Fitting a nanobody to an integron-associated effector binding protein

A tryptophan in a helix offers a broad aromatic surface at this site, among leucines, a methionine and several polar side chains. It belongs to our target, an integron-associated effector binding protein domain-containing protein from Bacillota. The binder is a nanobody of 113 residues. All structures and binding outcomes here are predicted by computation, and none is measured.

Target sequence: MQTIIIVLDPGELVNPDLDLRYCVPDRIAELTNDSIRDNGYDYIDTEEHKPGPLMGIWLETEDAGENWPAVLNILQMEKFRGNDLSKSAKIYISDHEADDIENCVLVYPQ

Starting nanobody: DVQLVESGGGLVQPGGSLRLSCAASESISGIILMAWYRQGPGEQRELVAVISTGGITSYADSVKGRFTISRDNAKNMVYLLMSNLRPEDTAVYYCNRNVVDPWGQGTQVTVSS

Modelled complex:
């Protein structure tokens, strides 16, 4: 399985809400017919010049390089808890199971 | 690369209807999401509607209730039925499967009072 990670900065959201860790992956799985599935969440410590916790939403899929644009389209089309997540989210991918963004490639924003 | 050709645009009065068509050069049955975008004069391109392989749809708030996206996998076609058109719907409309693929020429929709 390959990895897609959505990274959210709560400071960039109009309505930061912990339910995002559940409603976002649930909707993605629904719209993609489980081609992109929930693989949990975790907080991400920032680098020293960007203090504060970020929220990572892990997704699993068979081909992250092919499928990550569908994730972006969903964030662009729908608001989640009143947020337009496409305005500030980052998307990372890996061609393997990855448990942190250091082993991933940033694909959005480009 | 998949080639997508948009058609069906034109000049229409406010309140009118149009059906846009998107013909794909390859099978679309395996494409997770197909989408319609639009770009108005001096505006950024915006996502209008998406449809999954399984027929689940989502719409931008500005068109919800007025536009219907559909796909016909047997004909390799995606459609956008636009109803109750407004002047702010004036734009070039594009279909695409994702934001990284090349854009086609699009089809112009003009809603003139």
């Amino acid at each position: 399985m390959q990895t897609i990670i959505i990274v959210l900065d709560p400071g960039e959201l109009v309505n930061p809400d912990l339910d995002l860790r559940y409603c976002v992956p649930d909707r993605i799985a629904e719209l993609t017919n489980d081609s992109i599935r929930d693989n949990g969440y975790d907080y991400i410590d920032t680098e020293e010049h960007k203090p504060g916790p970020l929220m990572g939403i892990w997704l699993e899929t068979e081909d992250a390089g092919e499928n990550w644009p569908a994730v972006l389209n969903i964030l662009q089309m729908e608001k989640f808890r009143g947020n337009d997540l496409s305005k500030s989210a980052k998307i990372y991918i890996s061609d393997h199971e990855a448990d942190d963004i250091e082993n991933c490639v940033l694909v959005y924003p480009q | 690369d998949v080639q997508l050709v948009e058609s069906g645009g034109g000049l229409v009065q406010p309140g009118g209807s149009l059906r846009l068509s998107c013909a794909a050069s390859e099978s679309i049955s395996g494409i997770i999401l197909m989408a319609w975008y639009r770009q108005g004069p001096g505006e950024q391109r915006e996502l209008v509607a998406v449809i999954s392989t399984g027929g689940i749809t989502s719409y931008a708030d500005s068109v919800k209730g007025r536009f219907t996206i559909s796909r016909d996998n047997a004909k390799n076609m995606v459609y956008l039925l636009m109803s109750n058109l407004r002047p702010e719907d004036t734009a070039v409309y594009y279909c695409n499967r994702n934001v990284v693929d090349p854009w086609g020429q699009g089809t112009q929709v003009t809603v003139s009072s």

Numbering runs sequentially along each chain, with no antibody scheme. At the start, the nanobody touches the target with all three loops, CDR1 to CDR3, and with its framework, where Y37 hydrogen-bonds to target N73 and L47 rests against target N73 and M77. Each round makes substitutions in the incumbent, the best nanobody so far.

Round 1 models S58->A in CDR2, where the serine touches and hydrogen-bonds to target E78. The substitution appears to impair predicted binding and is dropped. The variant cannot be placed reliably, but losing the bonding hydroxyl is a plausible cause.

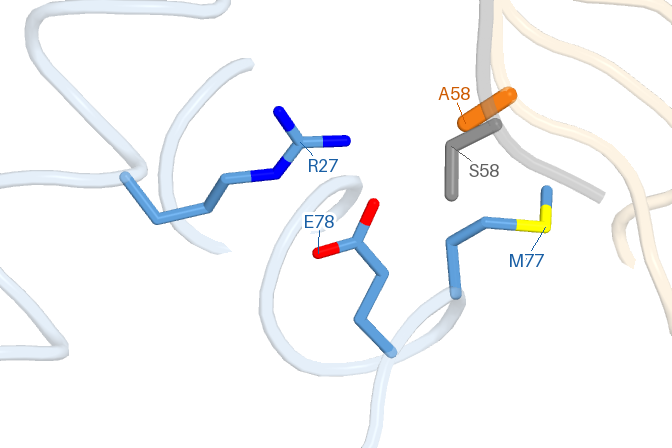
S58->A near target R27, M77 and E78, with the old side chain gray, the new one orange and target residues blue. Dashes in these pictures mark polar contacts in a single prediction; the text counts only contacts that most of the models share.

Round 2 makes I32->M and L33->T in CDR1. The isoleucine lies against target T32, S35 and N67, and the leucine against target A70 and I74. We'd expect weaker binding than the incumbent's, so neither is kept. No dependable complex emerges. Threonine may be too short and polar for that nonpolar patch, though methionine could share the blame.

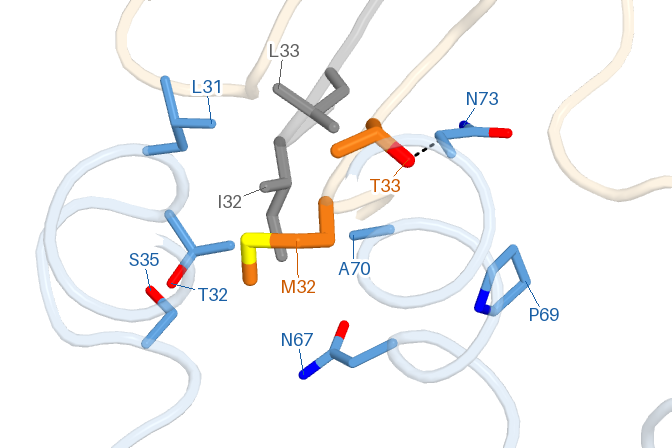
I32->M and L33->T with target T32, S35, N67 and A70.

Round 3 pairs S52->W with S58->R in CDR2. The first serine grazes target L31, and the second bonds to target E78. Once these are introduced, the nanobody is predicted to become a weaker binder, and the starting design stays. Its new contacts are uncertain, but either bulky side chain might crowd the interface.

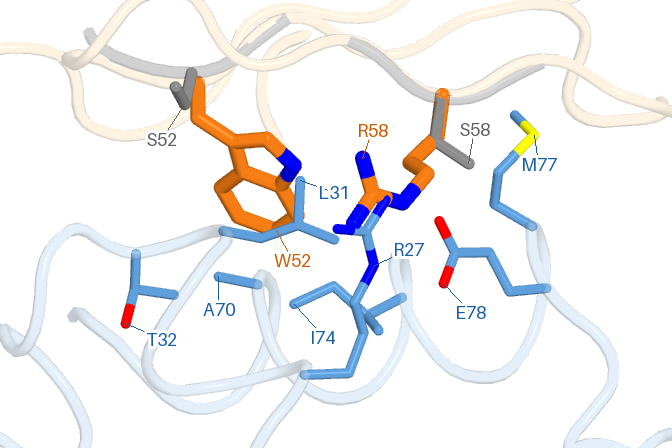
S52->W and S58->R laid onto the earlier design's pose, near target L31, M77 and E78.

Round 4 combines S52->N, at that light contact with target L31, and V100->Y in CDR3, where valine leans on target W68. The modeled complex binds far more tightly, and the variant becomes the incumbent. Binder N52 sits against target L31 and hydrogen-bonds to its backbone, while binder Y100 reaches target W68, L72 and Q110. Elsewhere, binder R97 gains a backbone hydrogen bond to target N73, and binder I56 loses contact with target E30. The amide's reach and the ring's broad surface may both help, but we cannot divide the credit.

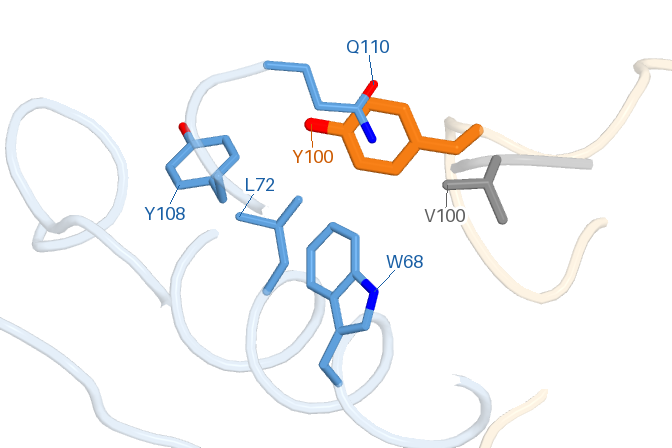
V100->Y with target W68, L72, Y108 and Q110.

Round 5 makes T53->S and G54->A in CDR2. The threonine brushes target N33, and the glycine has no steady partner. With both introduced, predicted affinity rises, and they are carried forward. Each new residue only skims target N33, so the contacts do not explain the gain. Replacing glycine may stiffen the loop.

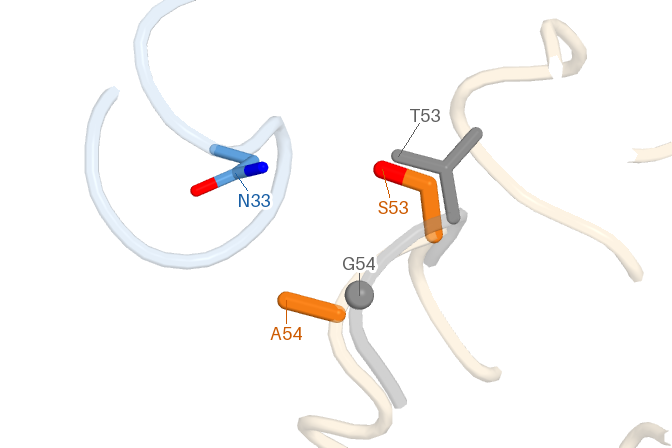
T53->S and G54->A beside target N33.

Round 6 models S53->Y and Y59->F, at CDR2 residues that lightly touch target N33 and M77, respectively. The pair appears to impair predicted binding severely and is discarded. The model finds no trustworthy placement. A ring at binder position 53 may be awkward, or the hydroxyl at 59 may matter in this setting, but such faint contacts settle nothing.

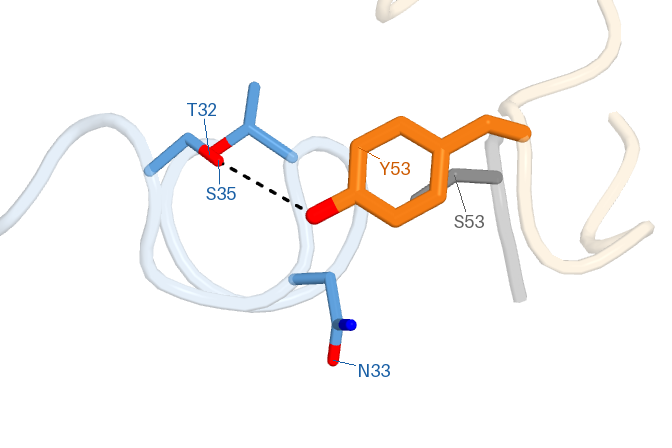
S53->Y with target T32, N33 and S35.

Round 7 makes N98->W in CDR3, where asparagine rests on target P69. For this variant we'd expect much weaker binding, so the incumbent stands. No reliable contacts can be read. Since the substitution comes alone, the loss belongs to it, perhaps because an indole ring is too large here.

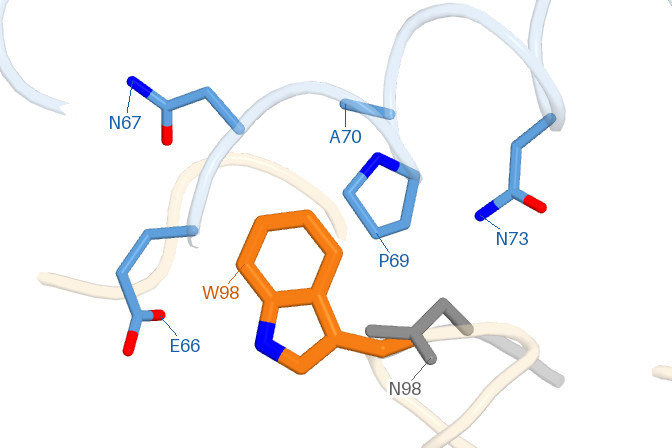
N98->W with target E66, P69 and N73.

Round 8 tries I32->N and L33->F, replacing the side chain against target T32, S35 and N67 and its neighbor against target A70 and I74. The nanobody becomes a far weaker binder in the prediction, and both are set aside. Its position on the target is unresolved. Asparagine gives up nonpolar surface and phenylalanine adds bulk, and either could spoil a close fit.

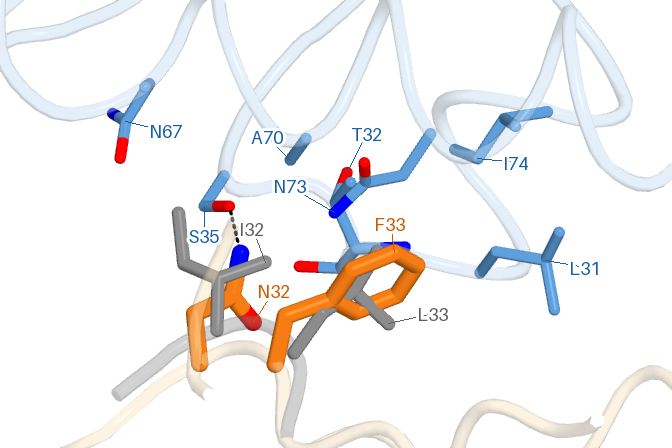
I32->N and L33->F with target T32, S35, N67, A70 and I74.

Round 9 makes V50->T and N52->H in CDR2. In the incumbent, the valine just reaches target M77, while the asparagine hydrogen-bonds to the backbone of target E30 and L31. The computed complex binds much less tightly, and the pair is rejected. The new geometry is uncertain, but histidine may fail to reproduce the amide's bonds, and threonine brings polarity beside a methionine.

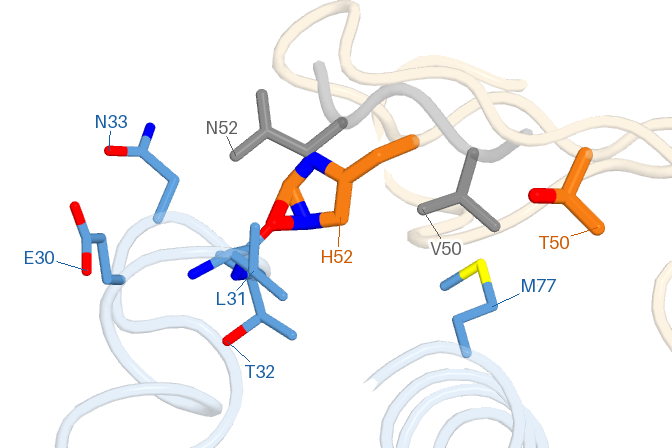
V50->T and N52->H with target E30, L31 and M77.

Round 10 tests I32->F alone, at the contact with target T32, S35 and N67. Predicted affinity falls sharply, so isoleucine stays. The variant has no convincing bound arrangement. Both residues are hydrophobic, which suggests that size and shape matter at this position.

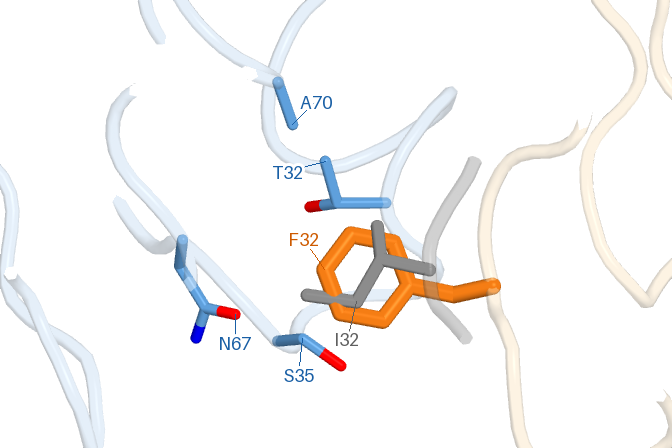
I32->F with target T32, S35, N67 and A70.

Round 11 models V99->Q in CDR3, where valine makes no lasting target contact. It appears to enhance predicted binding and joins the incumbent. The glutamine hydrogen-bonds to target Q76. Its longer, polar side chain probably helps by reaching a partner that valine cannot use, and here no second substitution clouds the comparison.

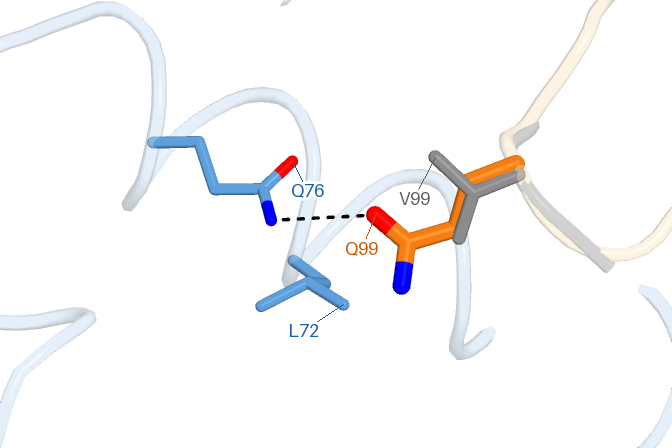
V99->Q with target L72 and Q76.

Round 12 pairs S58->I with N98->R. The serine now touches target L31 as well as bonding to target E78, and the asparagine lies on target P69. We'd expect binding far weaker than the incumbent's, and neither is retained. The complex is too uncertain to inspect. Isoleucine, like alanine earlier, lacks the hydroxyl, while arginine may be too large for its place.

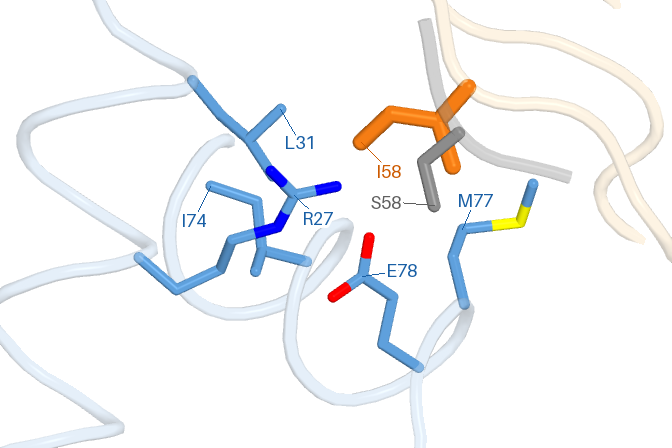
S58->I with target L31, M77 and E78.

Round 13 makes T57->P and Y59->I in CDR2. The threonine grazes target R27 and L31, and the tyrosine grazes target M77. Once they are replaced, the nanobody is predicted to become a tighter binder, and it takes over as incumbent. The same light contacts persist and leave the gain unexplained. Proline might hold the backbone in a useful shape.

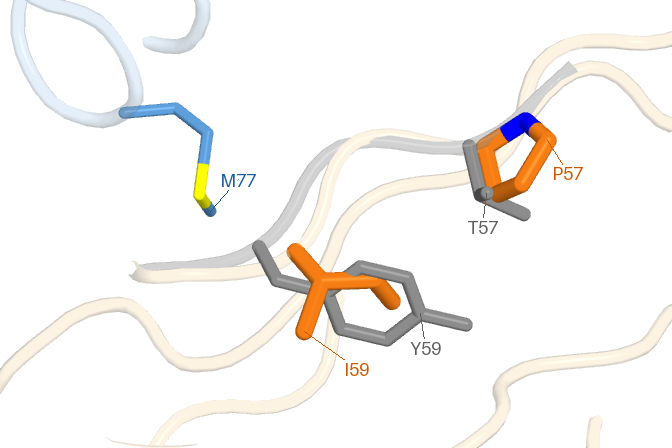
T57->P and Y59->I with target M77.

Round 14 combines N52->D with R97->Q. The asparagine bonds to the backbone of target E30 and L31. The arginine, in CDR3, now forms a salt bridge with target E66 alongside its backbone hydrogen bond to target N73. The modeled complex binds far less tightly, leaving the incumbent unchanged. No clear binding mode emerges, but chemistry suggests two costs: aspartate lacks the amide's hydrogen-bond donor, and glutamine lacks the charge for a salt bridge.

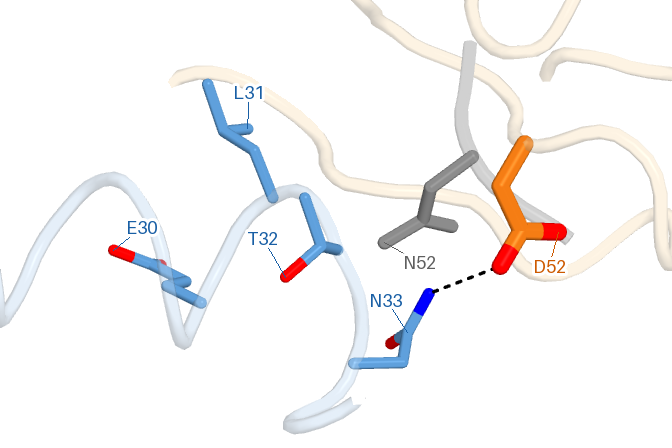
N52->D with target E30, L31, T32 and N33.

Round 15 makes S53->F and Y100->F. The serine skims target N33, and the tyrosine covers target W68, P69 and L72. With these introduced, predicted affinity falls, and both are dropped. Binder F53 presses against target N33, and binder F100 keeps the tyrosine's partners and adds target Q110. However, binder N52 loses its bond to the backbone of target E30. The neighboring ring may disturb that bond, though the missing tyrosine hydroxyl could also matter. Added contact need not mean a better design.

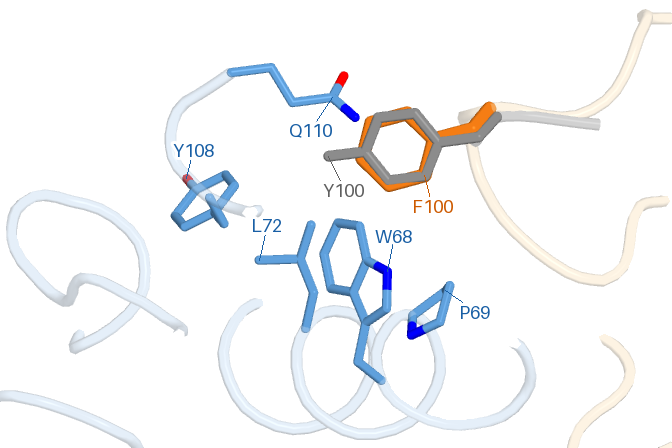
Y100->F with target W68, P69, L72 and Q110.

Round 16 models R97->H and Q99->R, replacing the partners of target E66 and Q76, respectively. The pair appears to impair predicted binding greatly and is not kept. Binder H97 only brushes target P69 and N73, and binder R99 lies against target L72. Binder I32 gains contact with target I36 and A70, but binder Y100 loses target P69 and L72, and binder N52 loses its bond to target E30. Without the salt bridge and the glutamine's hydrogen bond, the nanobody may sit differently on the site.

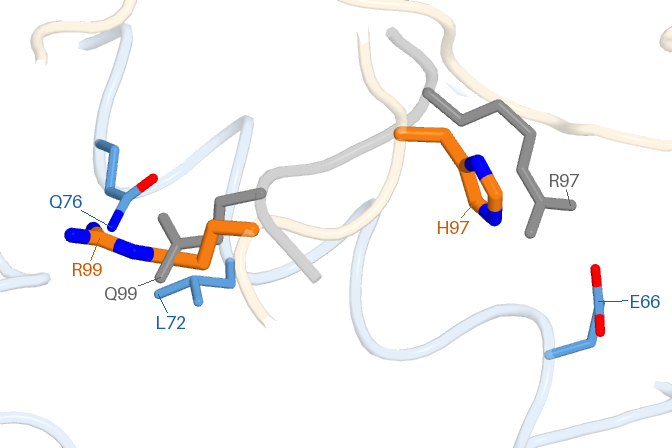
R97->H and Q99->R with target E66, L72 and Q76.

The best design is the incumbent from round 13, predicted to bind far better than the start, with a confidently modeled interface. It carries S52->N, T53->S, G54->A, T57->P, Y59->I, V99->Q and V100->Y.

Final nanobody: DVQLVESGGGLVQPGGSLRLSCAASESISGIILMAWYRQGPGEQRELVAVINSAGIPSIADSVKGRFTISRDNAKNMVYLLMSNLRPEDTAVYYCNRNQYDPWGQGTQVTVSS

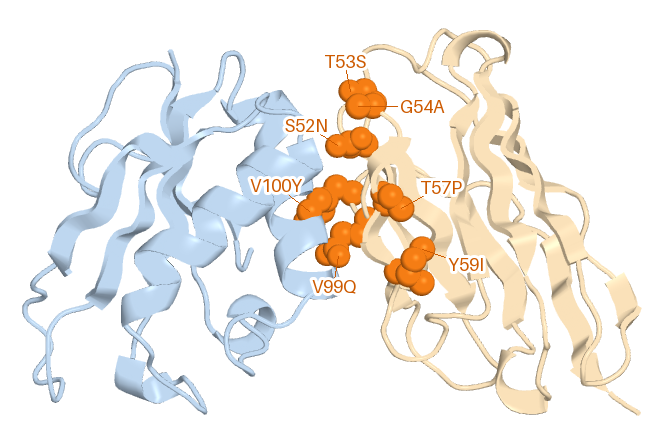
The whole final complex, with the target pale blue, the binder pale orange and side chains that differ from the start as orange spheres.

For this target, the predictions favor a CDR3 with tyrosine at 100 over target W68, P69 and L72, glutamine at 99 reaching target Q76, a compact asparagine at 98 on target P69, and a positive arginine at 97 facing target E66. In CDR2 they favor an amide at 52 for the backbone of target E30 and L31, and a small hydroxyl side chain at 58 for target E78. The binder's aliphatic I32, L33 and V50 supply close packing, supported by framework Y37 and L47, which are never varied.

The predictions disfavor large rings at binder positions 32 and 98, and removal of the hydroxyl at 58. On the weaker evidence of paired substitutions, they also disfavor rings at 53 and replacing binder L33, N52 or R97. The room for change lies mostly where the nanobody touches the target lightly or not at all.